A valine set among leucine, isoleucine and alanine side chains marks a helical face of KhpA, an RNA-binding protein from Clostridia and here the target of a nanobody. Nothing is measured experimentally: all structures and effects on binding are model predictions.

Target sequence: MADLNKLLTDISRSIVDDPDGVTVTEISNENGTVCFELNVSENDVGKVIGRHGRIAKAIRMVMKAAASTEGKRVSVDIR

Starting nanobody, numbered sequentially rather than by an antibody scheme: DVQLVESGGGLVQPGGSLRLSCAASESYTSSSPLAWYRQGPGEQRELVAVILPNGEKVYADSVKGRFTISRDNAKNMVYLLMSNLRPEDTAVYYCNRFFGEPWGQGTQVTVSS

Co-folded model of the target and the binder:
């Protein structure tokens, strides 16, 4: 069973300059959908969004694939 | 500076297997997520598989159980073992860091019945 919080945390920490600034909060987990809030240090926001939002899209694609393995849906809100 | 060399593509029949290889510079492999992507005709590039620095692997639902990603950090190599190939797997396959540029030329995989 994949730990979706750990996965999002591990991905984000491998991308940013300040891994200790990464916080993943589960906002809700209802009806087969898990919603996370990803917080990073202010100087790292650009790194997790990326040019044209392509890094945020990649993060969401990985999380969607992992959640689908568990029969769940996932939403990631990047702050 | 960073060079990505994808190889191992080709024409296979449905049900066949291929192993794709990706060679990259030393700085590329040990501290970031590595991934295989593919782009079919007229489609956007989509994620196929990811391997994290800690060895955790994630697959797109469409390839789970058929594809295996792996890495050899000593050789700066990433692999994608594809089994039980289907026509919908036809695409140009690219390897990269999870968020990386530049992209290589990719390697064509064609699954034709």
């Amino acid at each position: 069973m994949a730990d979706l919080n750990k996965l999002l945390t591990d991905i984000s920490r491998s991308i940013v300059d300040d891994p200790d600034g990464v916080t993943v909060t589960e906002i809700s987990n209802e009806n087969g959908t898990v919603c996370f809030e990803l917080n990073v240090s202010e100087n790292d926001v650009g790194k997790v969004i990326g040019r044209h939002g392509r890094i945020a899209k990649a993060i969401r694609m990985v999380m969607k694939a992992a959640a689908s393995t568990e029969g769940k849906r996932v939403s990631v809100d990047i702050r | 500076d960073v060079q990505l060399v994808e190889s191992g593509g080709g024409l296979v029949q449905p049900g066949g297997s291929l192993r794709l290889s990706c060679a990259a510079s030393e700085s590329y492999t040990s501290s970031s997520p590595l991934a295989w992507y593919r782009q079919g005709p007229g489609e956007q590039r989509e994620l196929v598989a990811v391997i994290l620095p800690n060895g955790e692997k994630v697959y797109a639902d469409s390839v789970k159980g058929r594809f295996t990603i792996s890495r050899d950090n000593a050789k700066n190599m990433v692999y994608l073992l594809m089994s039980n190939l289907r026509p919908e797997d036809t695409a140009v396959y690219y390897c990269n860091r999870f968020f990386g540029e530049p992209w290589g030329q990719g390697t064509q995989v064609t699954v034709s019945s």

That valine, target Val62, initially meets binder Leu47, Val50, Val58 and Phe98. The site also carries charges, on target Asp3, Asp10 and Arg54. Every mutation is in the binder, and each mutant is compared with the baseline, the best design so far.

## Mutant 1

S31G, S32K, E56R and F99E come together. Ser31 grazes target Ser14, Ser32 has no stable partner, Glu56 lies near target Asp10, and Phe99 rests against target Ile15, Ile55 and Ala58. The mutant is predicted to bind better and becomes the baseline.

Arg56 forms a salt bridge with target Asp3, hydrogen-bonds to its backbone and lies against Leu7. Glu99 retains both isoleucine contacts, Gly31 and Lys32 brush target Ser14, and binder Lys64 gains a hydrogen bond to the target's Ala65 backbone. Turning repulsion into attraction at position 56 plausibly helps, although its contribution is not isolated.

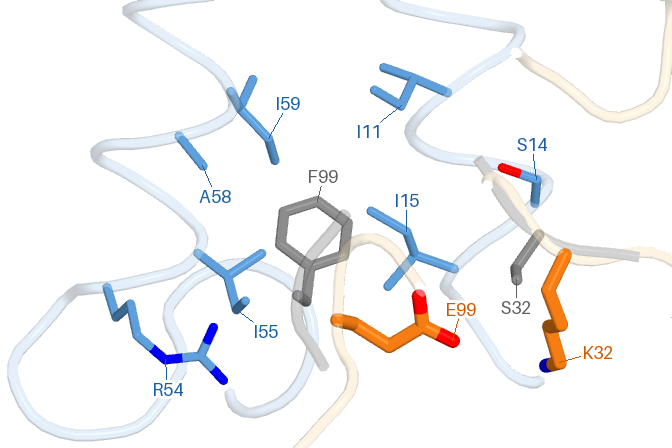
F99E and S32K near target Ser14, Ile15 and Ile55, with old side chains gray, new ones orange and target residues blue. Throughout, dashed lines are the polar contacts of just the one model drawn; the discussion ignores those that don't recur across predictions.

## Mutant 2

P53L, N54D and R56N alter CDR2 residues touching target Ser14, Asp10, and Asp3 with Leu7, respectively; G100S alters one without steady contacts. The model estimates diminished binding. Leu53, Asn56 and Ser100 hold no partner, while Asp54 pairs with target Lys6 but sits near Asp10. Repulsion between the acids and the loss of the arginine may outweigh the new salt bridge.

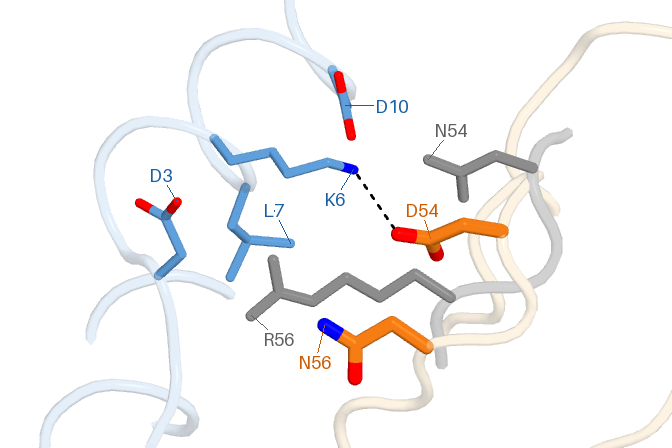
R56N and N54D near target Asp3, Lys6, Leu7 and Asp10.

## Mutant 3

N54D replaces the hydrogen-bond partner of target Asp10, and F98G removes a ring lying against target Ile11, Ala58, Ile59 and Val62. The prediction flags a possible affinity loss. The nanobody shifts, bringing Asp54 to target Ile55 and leaving Gly98 with only faint contacts. The ring probably helps fix the original orientation.

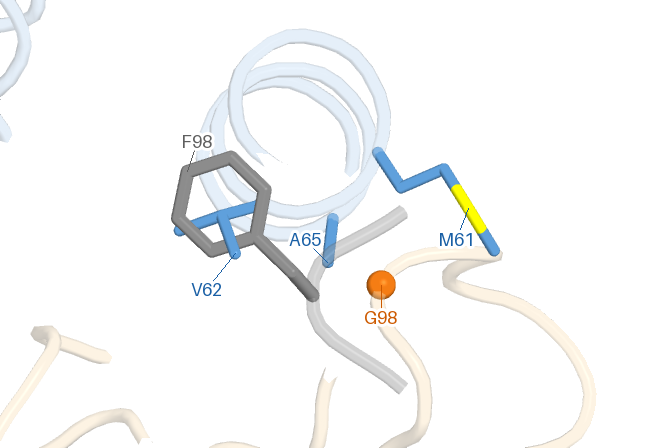
F98G near target Met61, Val62 and Ala65, with the old binder laid onto the new pose.

## Mutant 4

L52Y and F98Y change two residues that meet target Ile11, part of the hydrophobic patch beneath binder Phe98. The mutant is predicted to bind far worse. No reliable pose emerges, so crowding at 52 and a buried hydroxyl at 98 remain conjectures.

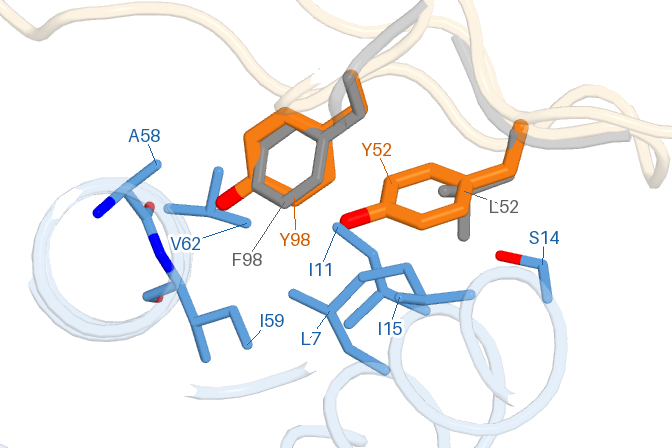
F98Y and L52Y laid onto the baseline pose near target Ile11, Ile59 and Val62.

## Mutant 5

G31N changes a glycine grazing target Ser14, and R56A shortens the partner of target Asp3 and Leu7. The model estimates weaker binding. Asn31 keeps the light contact, whereas Ala56 reaches neither partner. Elsewhere, binder Lys64 loses its hydrogen bond to the target backbone, although contacts appear with target Val62 and Ser68. The missing arginine is the likelier cause.

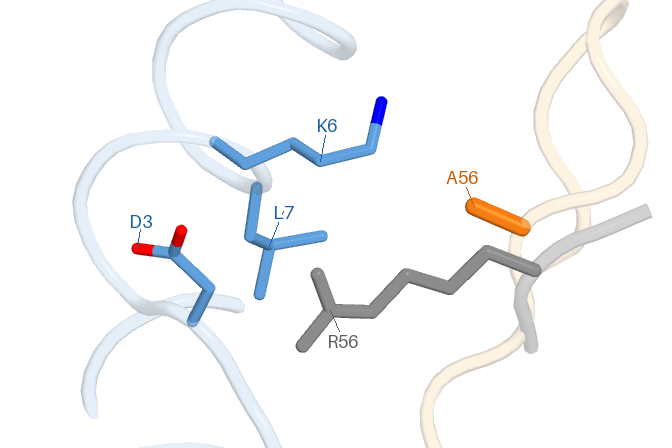
R56A near target Asp3, Lys6 and Leu7.

## Mutant 6

P33V replaces a CDR1 proline resting on target Ser14, and Y59H a CDR2 tyrosine skimming target Ala65. The prediction flags a possible affinity gain, and both mutations enter the baseline.

Val33 lightly meets target Ile11 and Ser14, and His59 still skims Ala65. Binder Val50, Leu52 and Val58 gain packing against target Val62, Leu7 and Ala65, respectively, while binder Leu47 and Pro53 lose theirs. CDR2 may settle more snugly on the nonpolar surface, through either mutation or both.

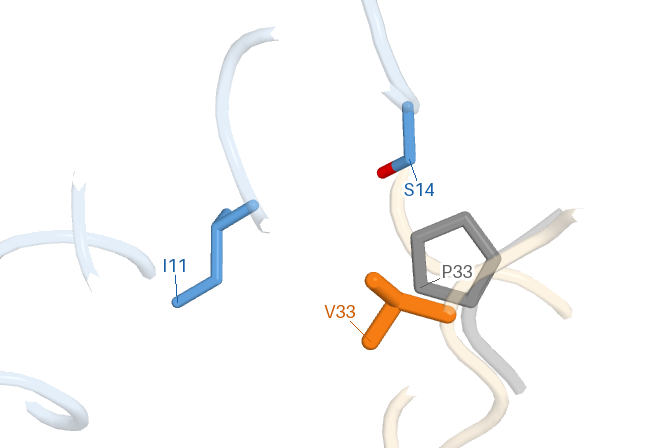
P33V near target Ile11 and Ser14.

## Mutant 7

N54Y and H59F alter marginal contacts, the first with target Lys6 and Asp10, the second with target Ala65. The mutant is expected to bind worse. Tyr54 finds no steady partner and Phe59 remains marginal. A small polar residue may better suit the charges near position 54, but the contacts explain little.

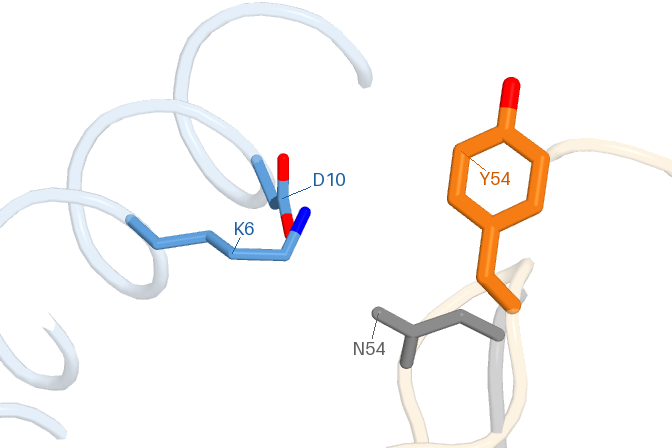
N54Y near target Lys6 and Asp10.

## Mutant 8

V50Y enlarges a residue seated on target Val62, and R56M removes the charge facing target Asp3. The model estimates sharply diminished binding and cannot place the nanobody reliably. Tyrosine may be too large for the valine's space, and methionine cannot reproduce arginine's polar bonds.

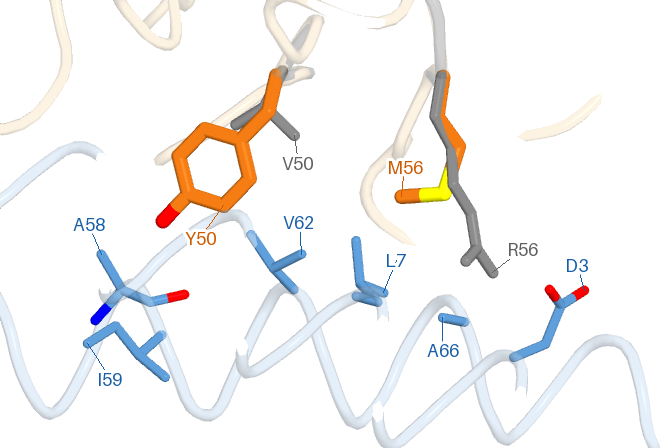
R56M and V50Y laid onto the baseline pose near target Asp3, Leu7 and Val62.

## Mutant 9

V50Y, again opposite target Val62, is paired with N54R, at the light contact with target Lys6 and Asp10. The prediction flags a large possible affinity loss, with no dependable pose. Binder Arg56 is intact here, which strengthens suspicion of the shared tyrosine without isolating it.

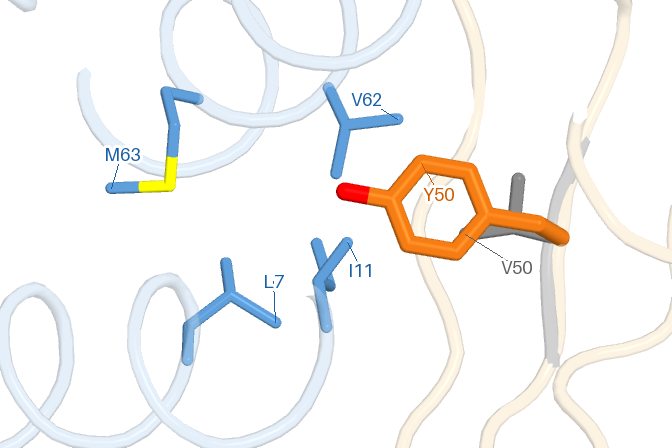
V50Y laid onto the baseline pose near target Leu7, Ile11 and Val62.

## Mutant 10

L52R and F98R replace the leucine on target Leu7 and Ile11 and the ring spanning the patch from target Ile15 to Val62. The mutant is predicted to bind far worse. Its placement is uncertain, plausibly because burying charges against nonpolar side chains strips away water without compensation.

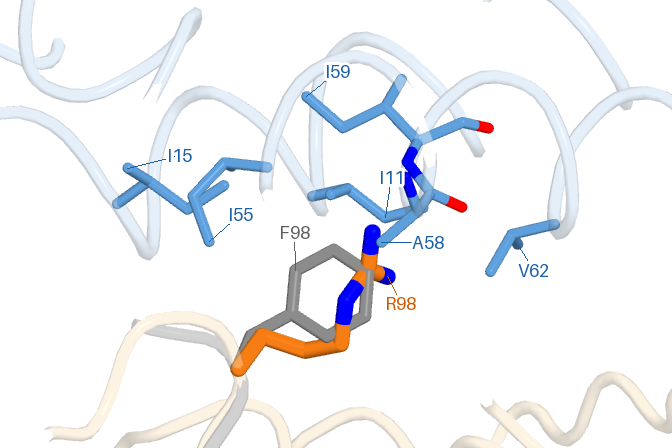
F98R laid onto the baseline pose near target Ile11, Ile15, Ile59 and Val62.

## Mutant 11

T29I changes a CDR1 residue without lasting contacts, and E101G removes a CDR3 glutamate that forms a salt bridge with target Arg51 in the baseline. The model estimates boosted binding, and both mutations are carried forward.

Neither new residue steadily touches the target, so the contacts do not explain the gain. Exposed salt bridges often contribute little, and glycine might let the loop relax.

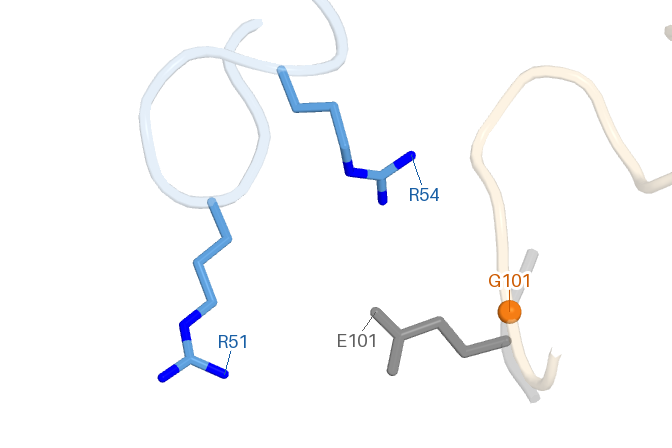
E101G near target Arg51 and Arg54.

## Mutant 12

L52Y, N54I, V58T and F98L span the interface. Leu52 meets target Leu7, Asp10 and Ile11; Asn54 grazes Asp10; Val58 covers target Leu7, Val62, Ala65 and Ala66; and Phe98 occupies its hydrophobic patch. The prediction flags a large possible affinity loss. No trustworthy pose results, perhaps because several fitted nonpolar side chains change shape or polarity at once.

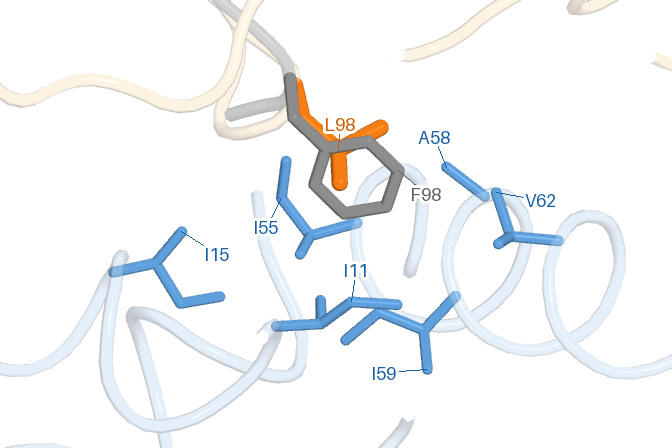
F98L near target Ile11, Ala58, Ile59 and Val62.

## Mutant 13

K32Y, N54S, H59Y and G100R replace residues that only brush target Ser14, Asp10, Ala65 and Arg54, respectively. The mutant is predicted to bind far worse. Arg100 hydrogen-bonds to the backbone of target Ile15 and leans on Ile15 and Ile55, while Tyr32 and Ser54 disengage and Tyr59 stays marginal. A positive charge near target Arg54 might be costly, but the contacts do not explain so large a drop.

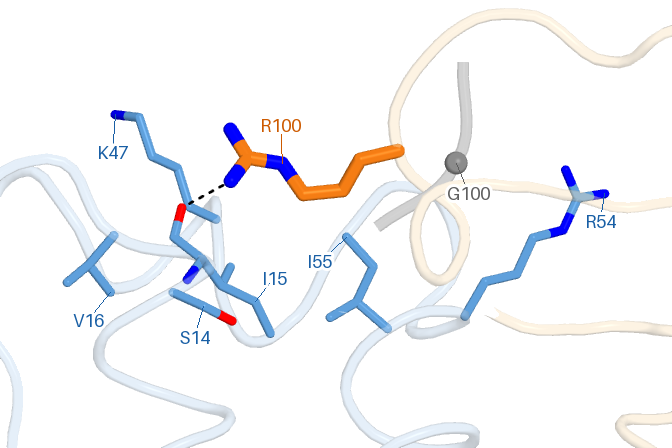
G100R near target Ile15, Arg54 and Ile55.

## Mutant 14

V33I and N54S alter light contacts with target Ser14 and Asp10, R56Y replaces the partner of target Asp3 and Leu7, and E99M changes a residue whose backbone hydrogen-bonds to target Arg54. The model estimates greatly diminished binding.

Ile33 now presses against target Ile11 and Ser14, Tyr56 against target Ala2 and Leu7, and Met99 against target Ile55 and Ala58. However, Ser54 disengages, the hydrogen bonds at 56 and 99 vanish, and binder Leu52 leaves target Ile11. The added nonpolar contact apparently cannot repay these losses.

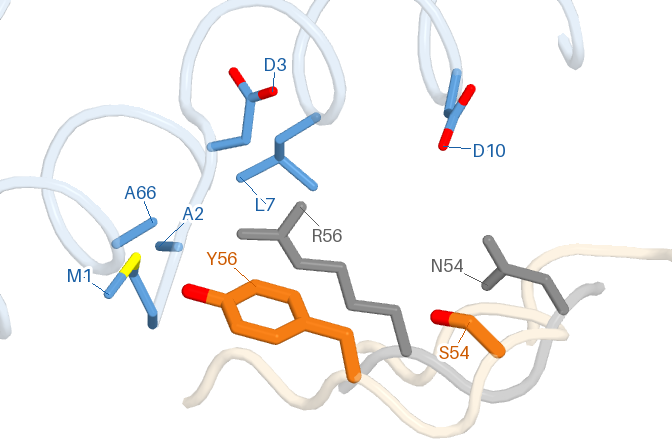
R56Y and N54S near target Ala2, Asp3, Leu7 and Asp10.

## Mutant 15

K32Q and V33S change residues skimming target Ser14, while L52Y and F98M change the pair seated around target Ile11. The prediction flags a large possible affinity loss and leaves the pose unresolved. Methionine may be a poor substitute for a flat, rigid ring, although the other mutations could also be responsible.

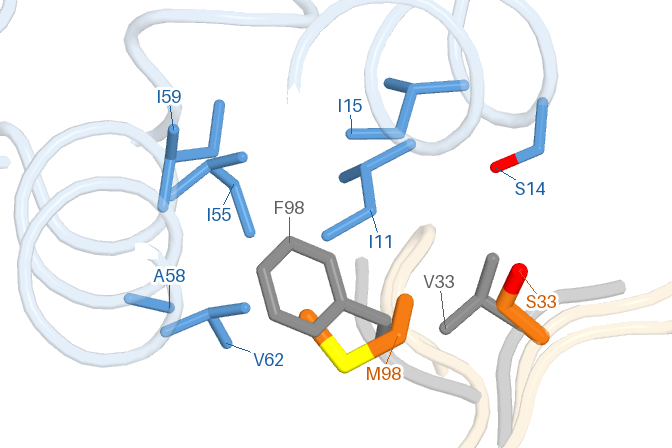
F98M and V33S laid onto the baseline pose near target Ile11, Ser14 and Val62.

## Mutant 16

L52F and F98P alter the same pair, whose contacts include target Leu7, Ile11, Ile59 and Val62. The mutant is expected to bind far worse, and no convincing arrangement emerges. Proline may distort CDR3 and leave the patch uncovered, while phenylalanine may crowd position 52.

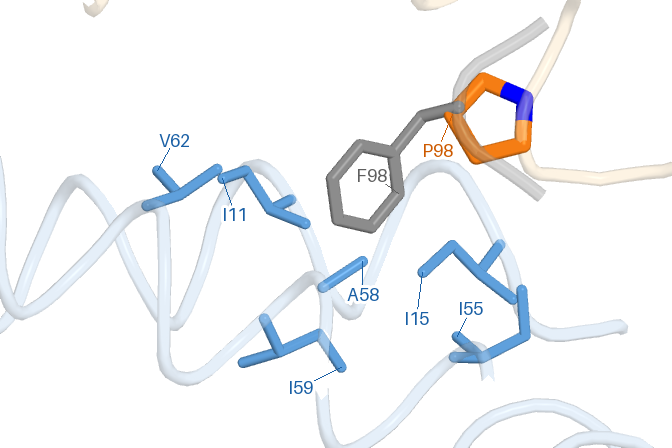
F98P laid onto the baseline pose near target Ile11, Ile59 and Val62.

## What the predictions favor

The best design is mutant 11, predicted to bind far better than the start and modelled with a confident interface. It carries T29I, S31G, S32K, P33V, E56R, Y59H, F99E and E101G.

Final sequence: DVQLVESGGGLVQPGGSLRLSCAASESYISGKVLAWYRQGPGEQRELVAVILPNGRKVHADSVKGRFTISRDNAKNMVYLLMSNLRPEDTAVYYCNRFEGGPWGQGTQVTVSS

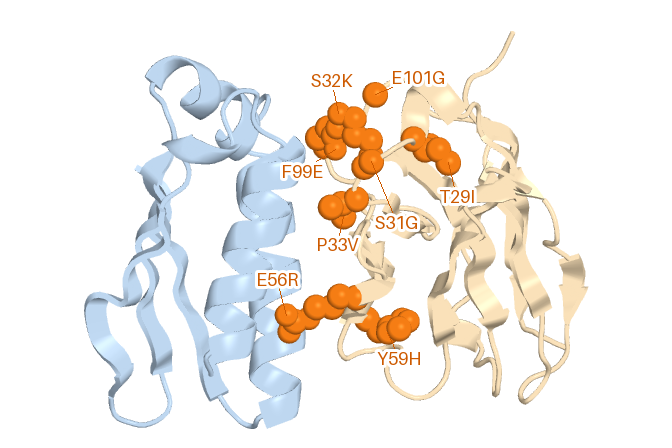
The final complex, with the target pale blue, the binder pale orange and side chains that differ from the start as orange spheres.

The predictions favor a closely fitted hydrophobic center: a phenyl ring at binder position 98 over target Ile11, Ala58, Ile59 and Val62, leucine at 52 against target Leu7 and Ile11, and compact valines at 50 and 58 around target Val62. Polar contacts surround it. Arginine is preferred at 56, where it reaches both target Asp3 and Leu7, while binder Asp61, Lys64 and the Glu99 backbone hydrogen-bond to target Ser68, Ala65 and Thr69, and Arg54, respectively.

The predictions disfavor replacing Phe98, Leu52 or Arg56, placing tyrosine at 50, and exchanging Asn54, despite its light contact. Because every mutant combines mutations, and Leu52 never changes without Phe98, these preferences remain inferences. Together they suggest preserving the shape of the nonpolar center and matching the acidic edge beside it, rather than simply adding bulk or contacts.